Side-chain replacements in a nanobody against a Panacea domain protein

The target is an antitoxin SocA-like Panacea domain-containing protein from Bacteria candidate phyla.

Target sequence: MDSEIFGFVENTSLRNRMVATLEHVIFLTTLLKSKQSKKAQSYIYKDCIVYIASLIECVLRYKILKNFPNEKFPIKDKDYRDVKEIHRLSSEESIVWGIEKNKEIKISGGTDFCKLNEIAKDKSIIDFSTFENCEEIRKWRNTIHIVDTEEKEIFNEKDLEKASNTLLNLCS

Starting nanobody, numbered sequentially along the chain: EVQLVESGGGLVQAGGSLRLFCAASGFTFSDYHMAWLRQAPGKRREWVALIFKDGGTNYADSVKDRFTISRDNAKNTVSLQMNSLKPEDTAIYFCARLDGLIIDLWGQGTQVTVSS

Co-folded model of the target and the binder:
Amino acid sequence: MDSEIFGFVENTSLRNRMVATLEHVIFLTTLLKSKQSKKAQSYIYKDCIVYIASLIECVLRYKILKNFPNEKFPIKDKDYRDVKEIHRLSSEESIVWGIEKNKEIKISGGTDFCKLNEIAKDKSIIDFSTFENCEEIRKWRNTIHIVDTEEKEIFNEKDLEKASNTLLNLCS
Amino acid sequence: EVQLVESGGGLVQAGGSLRLFCAASGFTFSDYHMAWLRQAPGKRREWVALIFKDGGTNYADSVKDRFTISRDNAKNTVSLQMNSLKPEDTAIYFCARLDGLIIDLWGQGTQVTVSS
Repeated sequence: MDSEIFGFVENTSLRNRMVATLEHVIFLTTLLKSKQSKKAQSYIYKDCIVYIASLIECVLRYKILKNFPNEKFPIKDKDYRDVKEIHRLSSEESIVWGIEKNKEIKISGGTDFCKLNEIAKDKSIIDFSTFENCEEIRKWRNTIHIVDTEEKEIFNEKDLEKASNTLLNLCS
Repeated sequence: EVQLVESGGGLVQAGGSLRLFCAASGFTFSDYHMAWLRQAPGKRREWVALIFKDGGTNYADSVKDRFTISRDNAKNTVSLQMNSLKPEDTAIYFCARLDGLIIDLWGQGTQVTVSS
């Protein structure tokens, strides 16, 4: 298994775990060379994509920390305090007043993939096209949550290719 | 026989240009991503340029805007145009074939030496 894809990762322990995850993806793809039902193929593609999404998340975190090691980042904050209805427009809509909460965070192992995408885009670590691909792949990984959504249920070779190419692009 | 054969390396003065070629044989060339990597003495192999099977490209930051990767599916070749060469570009350059995320075939390499 070739470790050149993660050669830029200086932390050896982290690099080895990323390589092991890539080896897992490659093993799963070998199962596609055998006869598989379309349902089984979809499961294999989905599993590959979940692991690739985790690798993408790891690469984004690594690049942000490497380029901005001590920086705090604003988060988009939907929390408002002291919200007061000023005027009701309908049974479903009101104009409200509130005080916006703002805070900054330092990137850690607990920082969400969504926030990593936003930070990487805002700091020009990735361009908008790559950001869109990372967002799509993040949402595909989120399909492992059982919450009923109208999200993608069936995965194919083109989906795996998109996830793989996005990872390659981030690592080159 | 499935193989990649690089050519076009040599000695060049700083600021000069070289074009590397990689001839592929024994497989369906258009099904694979192709890449150039390089290895300087005492260093790990490092990424230089990638060309996807659909023609999209990506470059290492150190060579961006100086190097151009291209492919000719009719001739089964990938090439690397290297302009504004610097002494730090001195390395053995390898052509590689990718199946998805895997480099599964390497050429023997061609030496590029850039003198000041």

All structures here are computed, and every change in binding reflects how a structure prediction model rates that variant's interface, not a measurement.

The nanobody's Leu98, in CDR3, rests against the target's Leu168. What happens with Leu98 to Ile?

Result: Predicted affinity increases, and Ile98 is carried forward. It touches the same target leucine, so the contacts do not explain the gain. A side chain that branches nearer the backbone may suit the space better.

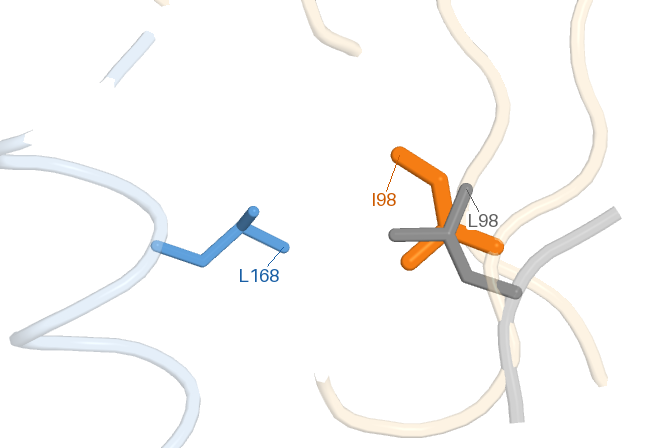
Leu98 to Ile beside the target's Leu168, with the old side chain gray, the new one orange and target residues blue. In every panel, a dashed line is a polar contact in that particular model; the discussion ignores those that don't recur across predictions.

Gly100 in CDR3 only grazes the target's Leu168. What does Gly100 to Tyr do?

Result: The replacement increases predicted affinity and is kept. Tyr100 lies against the target's Leu160 and hydrogen bonds to Glu157. Its ring and hydroxyl probably reach nonpolar and polar partners that glycine, lacking a side chain, cannot.

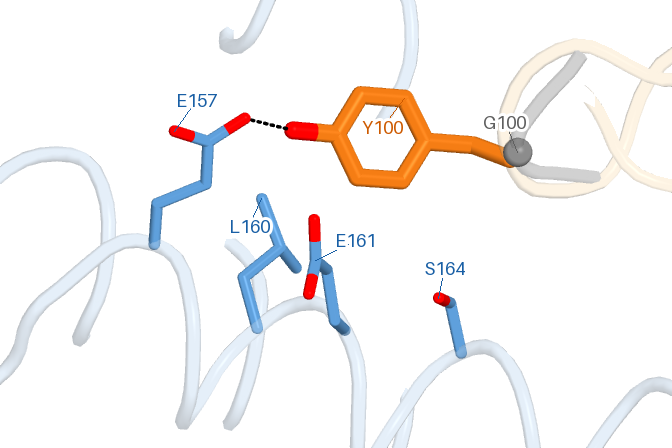
Gly100 to Tyr, with the target's Glu157, Leu160, Glu161 and Ser164.

Ile103 in CDR3 leans on the target's Glu4. How does Ile103 to Asn fare?

Result: Predicted affinity decreases, so Ile103 stays. Asn103 hardly reaches Glu4, and the nanobody's Leu101 loses the target's Ile5, although its Asn58 gains packing against Ser172. The polar amide may support this end of the loop less well.

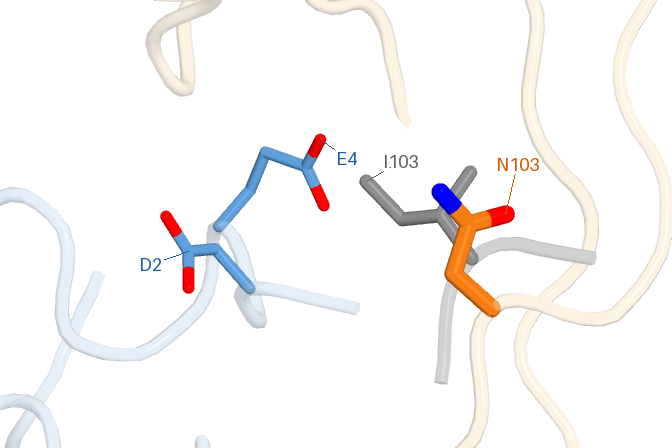
Ile103 to Asn, near the target's Asp2 and Glu4.

Ile98 sits against the target's Leu168. What follows from Ile98 to Val?

Result: Predicted affinity is essentially unchanged, and the best design so far keeps Ile98. The shorter valine only brushes Leu168, suggesting that a compact, branched shape matters more here than close contact.

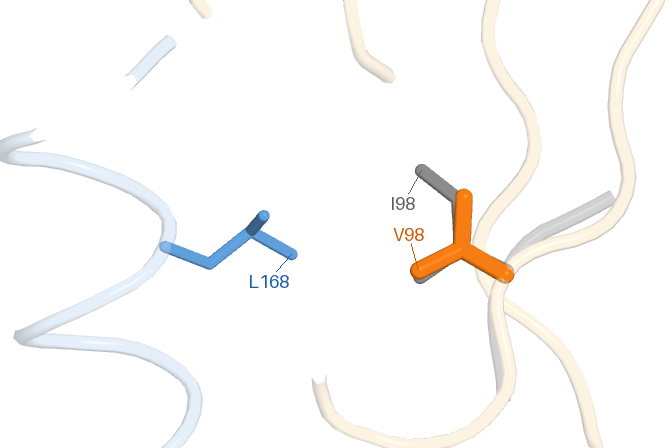
Ile98 to Val, beside the target's Leu168.

His33 in CDR1 hydrogen bonds to the target's Asn165. What is the effect of His33 to Tyr?

Result: There is a large decrease in predicted affinity, and His33 remains. The model cannot place this variant with confidence, so its contacts are unknown. The longer tyrosine may be unable to reproduce histidine's hydrogen bond.

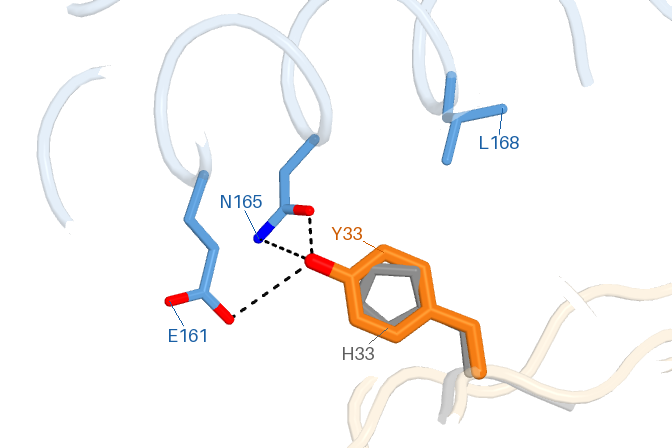
His33 to Tyr, with the target's Glu161, Asn165 and Leu168.

Back in CDR3, where Ile98 meets the target's Leu168, what comes of Ile98 to Tyr?

Result: This step decreases predicted affinity and is set aside. Tyr98 still touches Leu168, but the nanobody's framework Trp47 loses both its packing on that leucine and its hydrogen bond to the backbone of Glu4. Ile103 also leaves the target's Glu4. The bulky ring probably unsettles its neighbors.

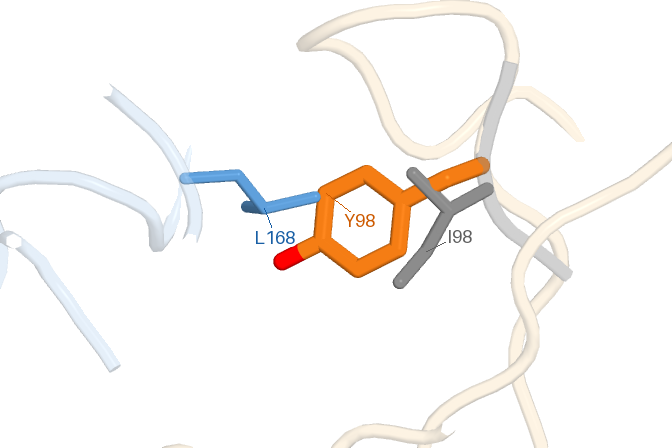
Ile98 to Tyr, next to the target's Leu168.

Asn58 in CDR2 hydrogen bonds to the target's Ser172 and to both the side chain and backbone of Asn169. What happens with Asn58 to Tyr?

Result: Predicted affinity decreases sharply, and Asn58 is retained. No reliable arrangement of the complex emerges. A large ring is unlikely to replace the closely spaced bonds of a small amide.

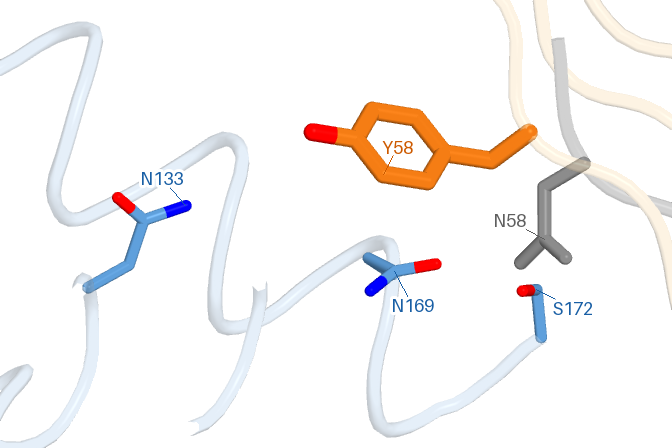
Asn58 to Tyr, with the target's Asn133, Asn169 and Ser172.

With Ile98 still in contact with the target's Leu168, how does Ile98 to Phe compare?

Result: A decrease in predicted affinity leaves Ile98 in place. Phe98 touches Leu168 and also the target's Ile5, yet the nanobody's Trp47 again loses Leu168. Both aromatic replacements share that loss, which points to ring size rather than tyrosine's hydroxyl.

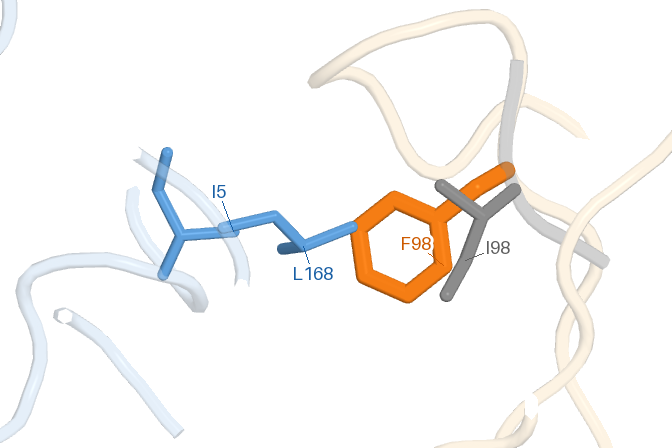
Ile98 to Phe, with the target's Ile5 and Leu168.

Asn58 bonds to the target's Asn169 and Ser172. What does Asn58 to Asp, similar in size but negatively charged, do?

Result: Predicted affinity decreases greatly, and the replacement is dropped. Asp58 keeps the bond to Ser172 but loses those to Asn169. The nanobody's Trp47 and Leu101 also lose the target's Leu168 and Ile5, respectively. Aspartate's side chain cannot donate hydrogen bonds, so this site seems to need the amide itself.

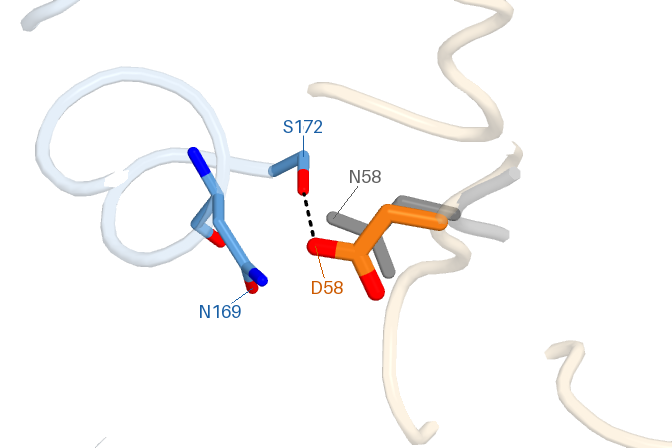
Asn58 to Asp, beside the target's Asn169 and Ser172.

Leu101 in CDR3 nestles among the target's Ile5, Leu22, Ile52, Ser164, Leu167 and Leu168. What follows from Leu101 to Phe?

Result: The step brings a decrease in predicted affinity, so Leu101 stays. Phe101 keeps those partners and adds Val25, while the nanobody's Ile103 loses the target's Glu4. The ring may fit this largely hydrophobic pocket less comfortably, despite touching more of it.

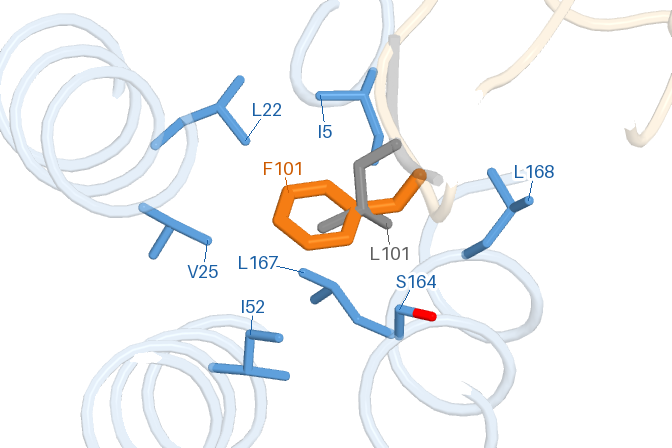
Leu101 to Phe, among the target's Ile5, Leu22, Val25, Ile52, Ser164, Leu167 and Leu168.

Phe52 in CDR2 lies across the target's Asn165, Leu168 and Asn169. How does Phe52 to Lys fare?

Result: Predicted affinity decreases steeply, and Phe52 is kept. Lys52 touches Asn165 and hydrogen bonds to Asn169 but leaves Leu168. Elsewhere, the nanobody's Asn58 loses a bond to Asn169 and Trp47 its bond to the Glu4 backbone, while Tyr100 gains the target's Thr29. A flexible, charged chain probably covers this surface poorly and may compete with Asn58.

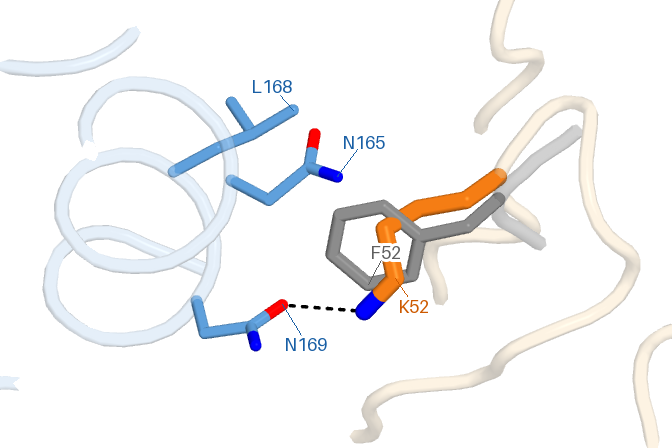
Phe52 to Lys, with the target's Asn165, Leu168 and Asn169.

His33 holds the target's Asn165 through a hydrogen bond. What comes of His33 to Leu?

Result: The decrease in predicted affinity is large, and His33 stays. Leu33 makes only glancing contact with Asn165 and Leu168. Its side chain cannot hydrogen bond and apparently offers little packing in exchange.

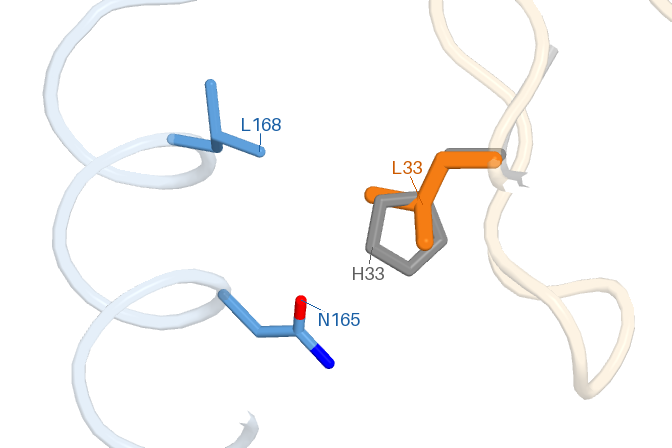
His33 to Leu, near the target's Asn165 and Leu168.

Leu101 occupies the target pocket that includes Leu22, Ile52, Leu167 and Leu168. What is the effect of Leu101 to Asp?

Result: This replacement greatly decreases predicted affinity and is discarded. The model finds no dependable binding position. Burying a charge among nonpolar side chains would be costly, since it gives up water without finding a partner.

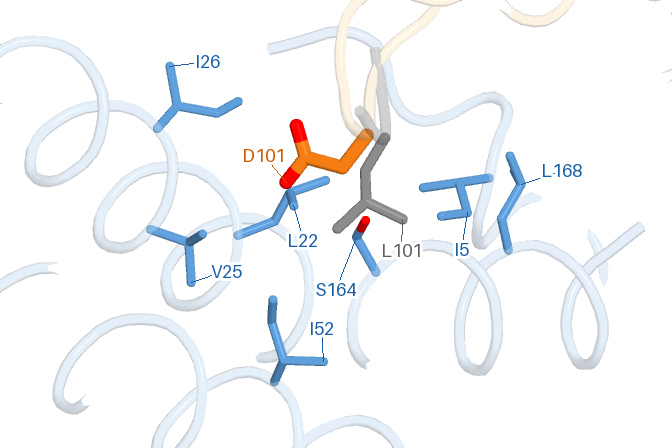
Leu101 to Asp, laid onto the earlier design's pose, with the target's Ile5, Leu22, Val25, Ile26, Ile52, Ser164 and Leu168.

Ile102 in CDR3 touches the target's Met1 and Ile26. What happens with Ile102 to Asp?

Result: Predicted affinity increases, making this the best design so far. Asp102 keeps Ile26 but not Met1. The nanobody's Asp99 gains a salt bridge to the target's Lys33 and Tyr100 reaches Thr29, while Leu101 loses Ile5 and Ile103 loses Glu4. Asp102 makes no new contact itself, so the benefit may come from a shift of the loop.

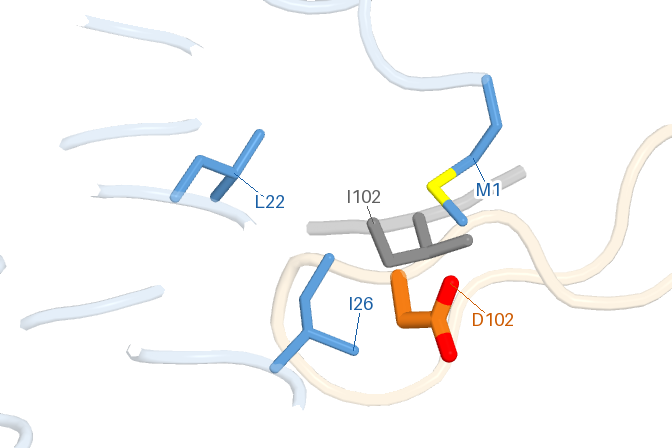
Ile102 to Asp, with the target's Met1, Leu22 and Ile26.

In this updated design, His33 still hydrogen bonds to the target's Asn165. What does His33 to Glu do?

Result: Predicted affinity decreases, and His33 is retained. Glu33 loses the bond and sits near the target's like-charged Glu161. The nanobody's Phe52 loses Leu168, though Tyr100 gains contact with Glu161. Repulsion may contribute, but uncharged replacements also fare poorly here, so the missing bond is the likelier common cause.

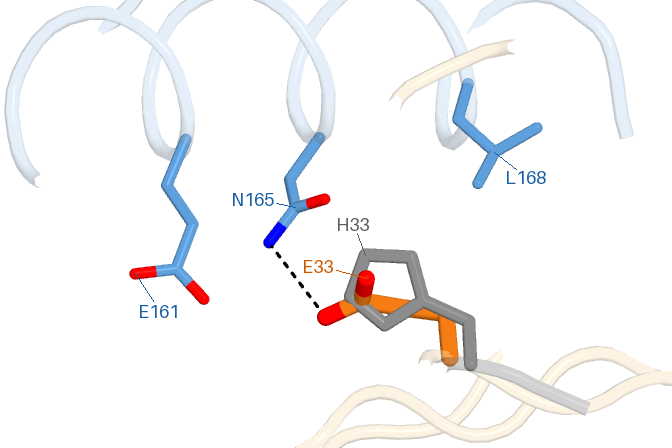
His33 to Glu, with the target's Glu161, Asn165 and Leu168.

The best design overall combines Leu98 to Ile, Gly100 to Tyr and Ile102 to Asp. Its interface is modelled with confidence, and its predicted affinity is far higher than at the start.

Final sequence: EVQLVESGGGLVQAGGSLRLFCAASGFTFSDYHMAWLRQAPGKRREWVALIFKDGGTNYADSVKDRFTISRDNAKNTVSLQMNSLKPEDTAIYFCARIDYLDIDLWGQGTQVTVSS

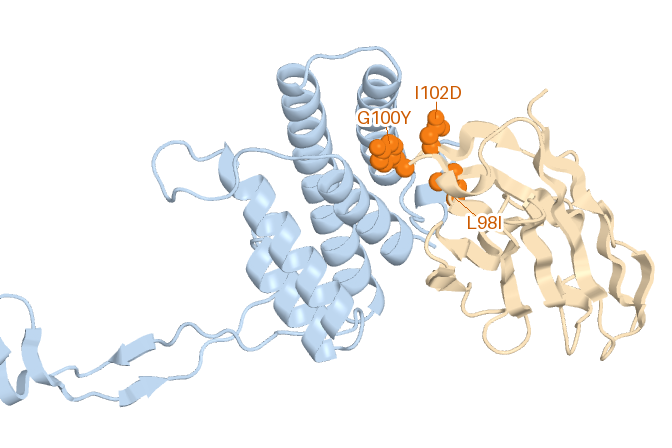
The final complex, with the target pale blue, the nanobody pale orange and the side chains that differ from the start as orange spheres.

What does this target want from a binder? The predictions favor nonpolar packing around its Leu168, supplied by the nanobody's Trp47, Leu50, Phe52, Ile98 and Leu101. Position 101 does best with leucine in the hydrophobic pocket, position 98 with compact isoleucine or valine, and position 52 with its aromatic ring. Alongside these, they favor precise polar pairings: His33 with the target's Asn165, Asn58 with Asn169 and Ser172, and Tyr100 with Glu157. Aspartate is preferred to isoleucine at 102, perhaps by helping Asp99 reach the target's Lys33.

The predictions argue against rings at 98 or 101, a charge at 52 or 101, asparagine at 103, and giving up the hydrogen bonds of His33 or Asn58.